The target is a thioredoxin-like fold domain-containing protein from Chloroflexota. Its site combines a strand, neighbouring loops and parts of helices, offering both hydrophobic side chains and exposed backbone. All structures here are predicted, and every outcome is a computed judgment of the interface rather than a measurement.

Target sequence: MPTAASMIGQEHQITIYVAKHCTTCDYSYQVAEEIRRKFPHVQVRIVDLEQTTEVIPEIVFATPTYLLDGRVWSLGNPSPAHVEQTLSPLTRKRNGKVDR

Starting minibinder: DEEEEIVERFLRRISRVVDEFLKENGEKKVDADEFIDYLKENSDHFYLYMPNFKSLIRSVFKEADDSGDGLIDKEEFRREFRKVLKERLKEEAQ

In the starting design, Ile6 of the binder's first helix rests on the target's strand at Val72, Trp73 and Leu75. A binder loop carrying Tyr47 and Tyr49 pairs backbone to backbone with target Thr63 and Phe61, and side chains from three binder helices surround Phe61. Substitutions always refer to the binder, and each mutant is built from and compared with the best design so far.

The first mutant, Phe10→Met, Tyr49→Val and Leu85→Val, comes out behind in the prediction. Valine at 49 keeps the backbone bond to target Phe61 but no longer reaches Leu49 and Ile56, while valine at 85 leaves Phe61. Methionine retains its predecessor's partners, so the shorter valines are the likelier cost.

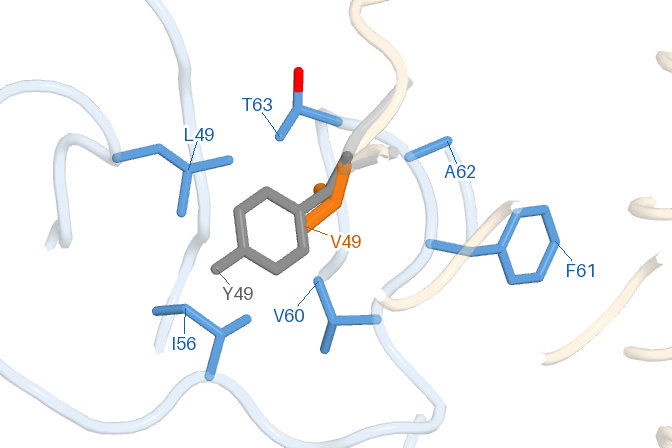
Tyr49→Val near target Leu49, Ile56 and Phe61, with the old side chain gray, the new one orange and target residues blue. Throughout, dashed lines are the polar contacts of just the one model drawn; the text follows the consensus of the predictions, so the two can differ.

With Phe10→Ile, Asn52→Ile and Leu56→Ile, the model finds binding less likely. The binder's Asn52 hydrogen-bonds to the backbone of target Pro57 and Val60, which a hydrocarbon side chain cannot do. A new salt bridge from binder Arg88 to target Glu58 apparently fails to compensate.

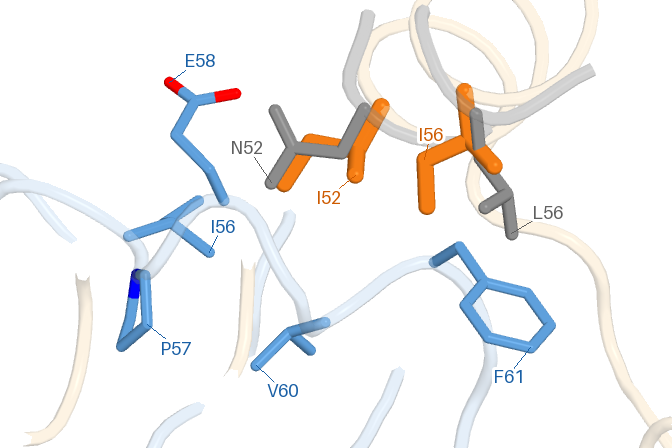
Asn52→Ile and Leu56→Ile beside target Pro57, Glu58, Val60 and Phe61.

Arg9→Ile, Asn52→Val and Leu85→Ile fall far behind in the prediction. The asparagine's hydrogen bonds vanish again, position 85 trades target Phe61 for Ile59, and the isoleucine at 9 only grazes Leu75. Binder Ile6 also loses much of its hold on the strand.

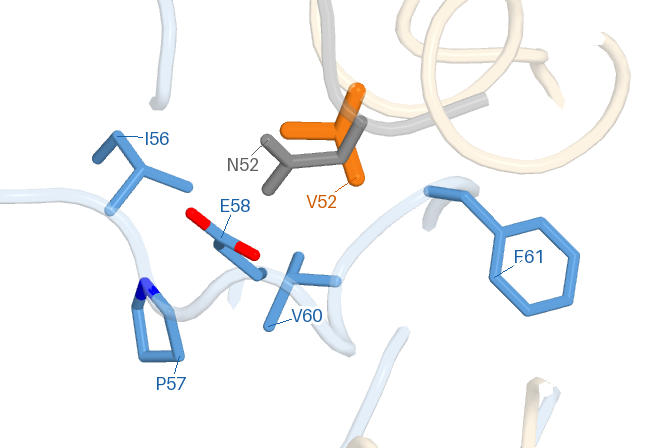
Asn52→Val beside target Pro57, Glu58 and Val60.

The mutant carrying Leu56→Glu, Leu89→Val and Glu92→Lys is much less likely to bind, by the model. Glutamate gives up leucine's contact with target Phe61, valine loses Ile59, and lysine lies against Gly70 and Arg71. Thinner hydrophobic cover and a positive charge beside an arginine may both contribute.

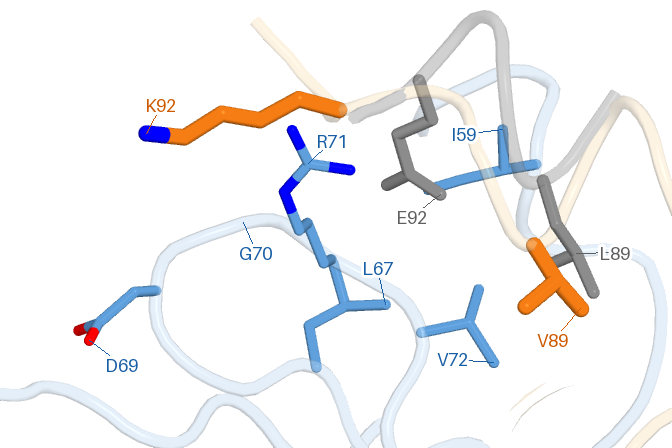
Glu92→Lys and Leu89→Val near target Ile59, Arg71 and Val72.

Phe53→Tyr, Arg88→Ile and Leu89→Phe put the design far behind in the prediction. The model cannot place this mutant reliably, so its contacts offer no explanation. Larger side chains might crowd the spots where binder Phe53 meets target Phe61 and binder Leu89 meets Ile59 and Val72.

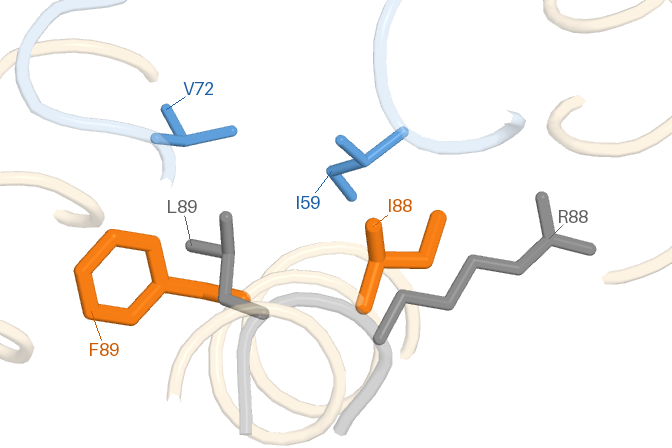
Leu89→Phe and Arg88→Ile near target Ile59 and Val72, with the mutant laid onto the earlier design's pose.

Glu5→Arg, Ile6→Leu and Arg9→Gln come out ahead in the prediction. Positions 5 and 9 previously had no stable partners. Now arginine hydrogen-bonds to the backbone of target Trp73, glutamine bonds to Ser74 and the Leu75 backbone, and leucine lies against Val72, Ser74 and Leu75. Binder Asp44 also gains backbone bonding to target Thr23. Adding polar anchors around a hydrophobic contact plausibly suits this exposed strand, and all three substitutions are carried forward.

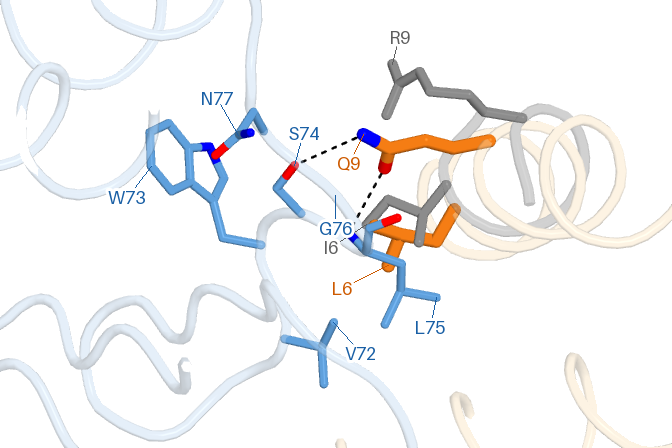
Ile6→Leu and Arg9→Gln along target Val72, Trp73, Ser74 and Leu75.

Phe10→Leu, Phe46→Arg and Tyr47→Phe leave the prediction about level. Leucine still touches target Phe61 and Leu75, and arginine meets His21. Position 47 keeps its backbone bonding to Thr63 but loses its side-chain packing. The contacts do not explain why this costs so little, and the mutant is not retained.

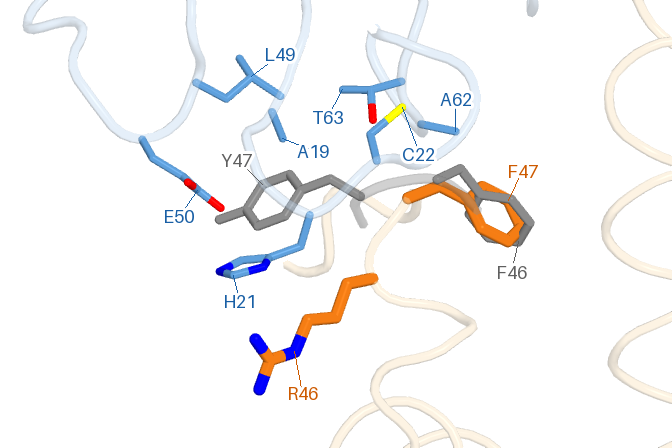
Tyr47→Phe and Phe46→Arg near target Ala19, His21, Glu50 and Thr63.

By the model, Gln9→Leu, Ser43→Gly and Phe46→Tyr make binding less likely. Leucine cannot reproduce glutamine's bonds to target Ser74 and Leu75. Tyrosine gains contact with His21 and position 43 stays clear of the target, but binder Asp44 releases Thr23. Lost hydrogen bonds in both regions could account for the decline.

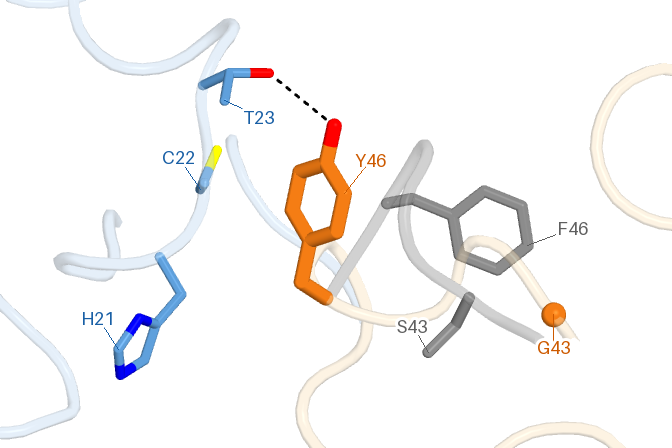
Phe46→Tyr and Ser43→Gly near target His21, Cys22 and Thr23, with the old binder laid onto the new pose.

The combination Phe46→Val, Tyr47→Phe and Tyr49→Lys lands far behind in the prediction. Valine reaches target Ala62, but position 47 hardly engages, and lysine has no stable contact. The loop's backbone pairing with target Thr23, Thr24, Phe61 and Thr63 is gone. A charged side chain probably suits the hydrophobic patch at target Leu49 and Ile56 poorly.

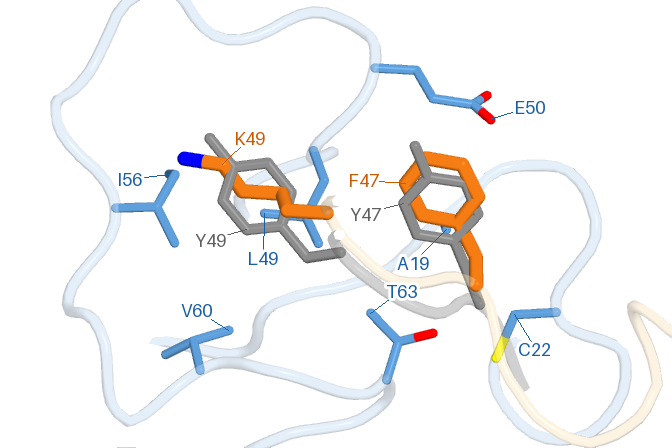
Tyr47→Phe and Tyr49→Lys near target Leu49, Ile56 and Thr63.

Ser43→His, His45→Tyr and Asn52→Met leave the binder behind in the prediction. The new histidine just brushes target His21, and position 45 loses its backbone bonding to Thr24. Methionine fits against Glu58, Val60 and Phe61 without asparagine's hydrogen bonds, again suggesting that filling this space is not enough.

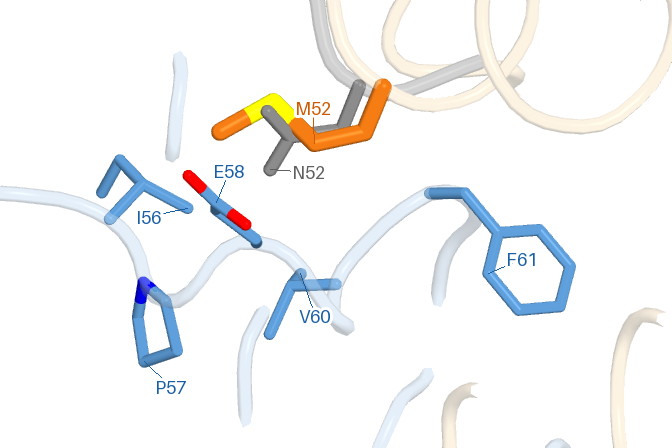
Asn52→Met beside target Pro57, Glu58, Val60 and Phe61.

For Leu6→Val, Leu48→Ile and Phe53→Tyr, modelled binding is much less likely. Valine still contacts the strand, but binder Gln9 loses its bond to target Ser74. Position 48 remains marginal, and tyrosine scarcely meets target Phe61, perhaps because its hydroxyl is awkward in that hydrophobic cluster.

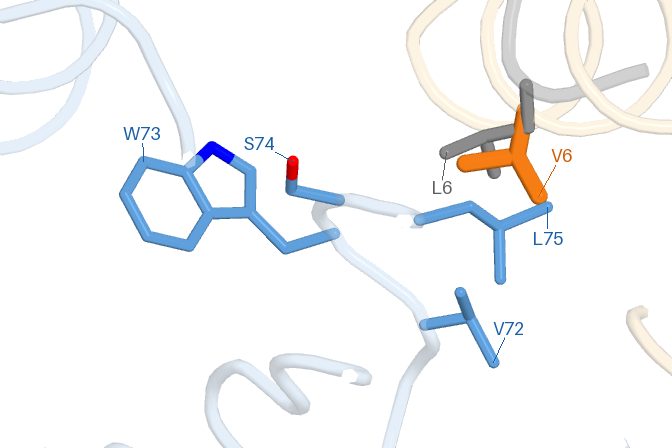
Leu6→Val against target Val72, Trp73 and Leu75.

Next, Phe53→Leu, Leu56→Thr and Ala93→Gln come out far behind in the prediction. Leucine still touches target Phe61, but the small, polar threonine nearly loses it. Glutamine gains contact with Arg71, which seemingly cannot offset the reduced cover around the ring.

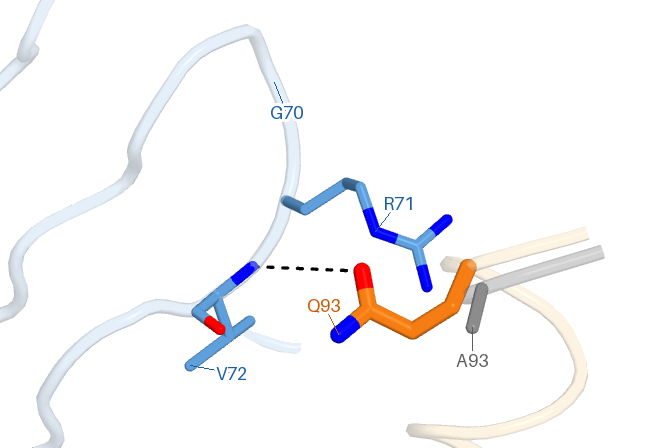
Ala93→Gln beside target Gly70, Arg71 and Val72.

A mutant with Arg5→His, Leu6→Trp and Leu89→Met is far less likely to bind, according to the model. Histidine drops the bond to target Trp73, and methionine loses Val72. Tryptophan reaches Phe61, yet binder Gln9 detaches from Ser74 and Leu75, as though the bulky ring were pushing the helix out of position.

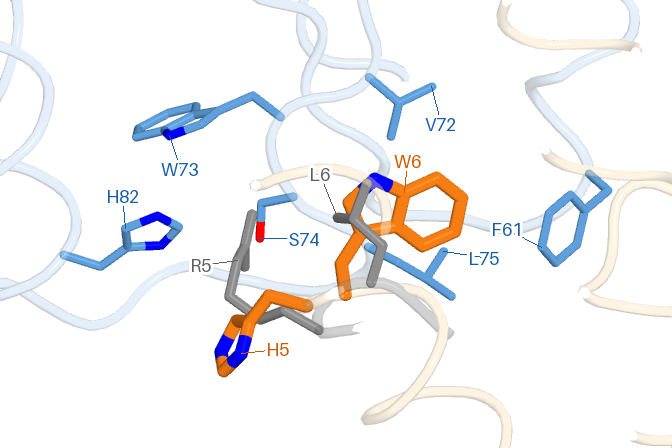
Leu6→Trp and Arg5→His near target Phe61, Val72, Trp73 and Leu75.

Tyr47→Phe, Glu92→Ala and Ala93→Asn move the design ahead in the prediction. This time phenylalanine keeps tyrosine's partners and adds target Cys22, so the hydroxyl seems dispensable. Alanine retains Ile59 but gives up a bond to the Val72 backbone. Asparagine at 93 now supplies one, and also bonds to and rests against Arg71. Binder Arg13 gains contact with target Leu75. A better-anchored helix end may explain the gain, though no substitution is tested alone, and all three are kept.

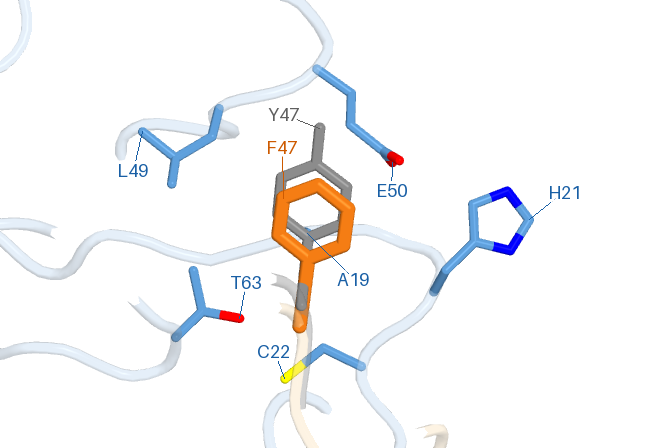
Tyr47→Phe among target Ala19, His21, Cys22, Leu49, Glu50 and Thr63.

Glu2→Pro, Leu6→Gly and Tyr49→Arg trail far behind in the prediction. Proline meets target His82, but glycine leaves little contact with the strand, and arginine, like lysine before it, finds no stable partner. The binder shifts, and its Arg5 and Gln9 lose bonds to target Trp73 and Ser74, consistent with the removal of hydrophobic anchors.

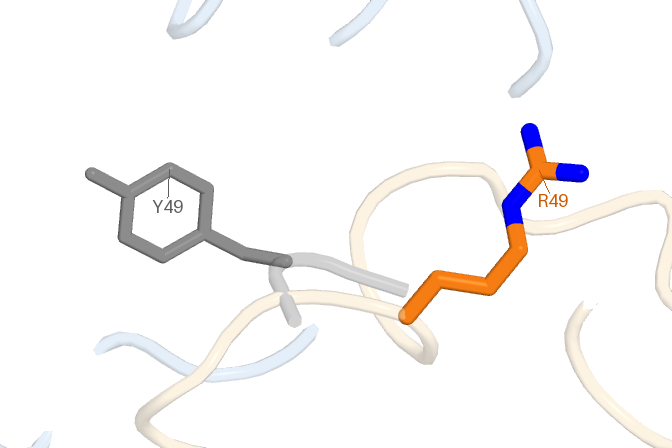
Tyr49→Arg, with the old binder laid onto the new pose and no target residue near enough to draw.

The model rates Gln9→Leu, Phe46→Thr and Phe53→Met much less likely to bind. Threonine gains a bond to the backbone of target His21, and methionine still touches Phe61. Leucine again forfeits glutamine's hydrogen bonds, however, and binder Arg13 lets go of target Leu75, probably loosening the first helix.

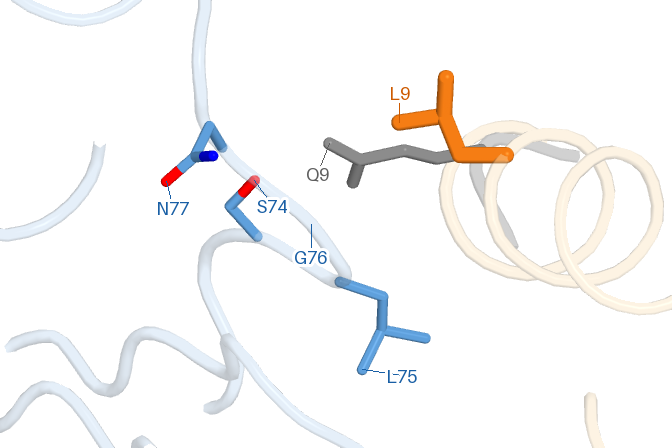
Gln9→Leu near target Ser74, Leu75 and Gly76.

Phe46→Leu, Asn52→Asp and Ser55→Glu come out far behind in the prediction. Aspartate resembles asparagine in shape but cannot donate hydrogen bonds to backbone carbonyls, and the bonds to target Pro57, Glu58 and Val60 disappear. Both new acids may also be repelled by Glu58. Leucine stays peripheral, while binder His45 loses backbone pairing with target Thr24.

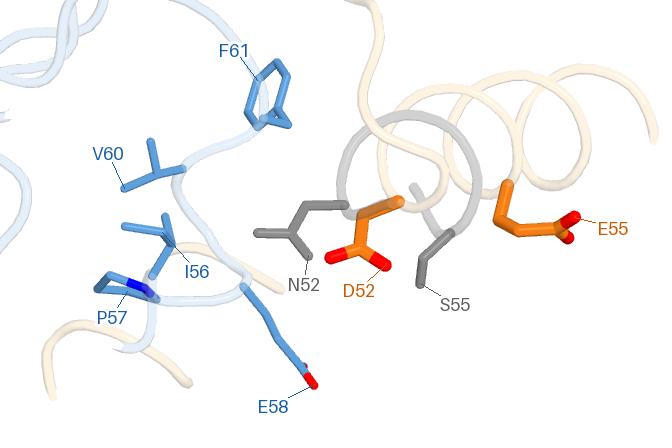
Asn52→Asp and Ser55→Glu near target Pro57, Glu58 and Val60.

The best design overall carries Glu5→Arg, Ile6→Leu, Arg9→Gln, Tyr47→Phe, Glu92→Ala and Ala93→Asn. It stands far ahead of the starting design in the prediction, with a confidently modelled interface.

Final sequence: DEEERLVEQFLRRISRVVDEFLKENGEKKVDADEFIDYLKENSDHFFLYMPNFKSLIRSVFKEADDSGDGLIDKEEFRREFRKVLKERLKEANQ

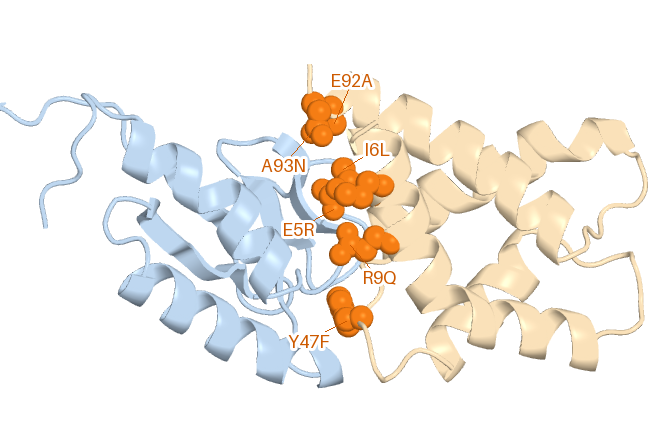
The final complex, with the target pale blue, the binder pale orange and side chains that differ from the start shown as orange spheres.

Because the substitutions come in groups, preferences at single positions remain inferences. The predictions favor a hydrophobic collar around target Phe61, built from binder Phe10, Tyr49, Phe53, Leu56 and Leu85, with Leu89 covering target Ile59 and Val72. In the binder's loop, they favor aromatic rings at 47 and 49 and intact backbone pairing with target Thr23, Thr24, Phe61 and Thr63.

Around this core, the model prefers side chains that hydrogen-bond to exposed target backbone: Asn52 at the Pro57–Val60 loop, and Arg5, Gln9, Arg13 and Asn93 along the strand and the adjoining loop, with leucine at binder position 6. It disfavors designs with positive charge at binder position 49, polar replacements at 56, hydrophobic residues at 9 or 52, acids near target Glu58, or marked changes of size at 6 and 89.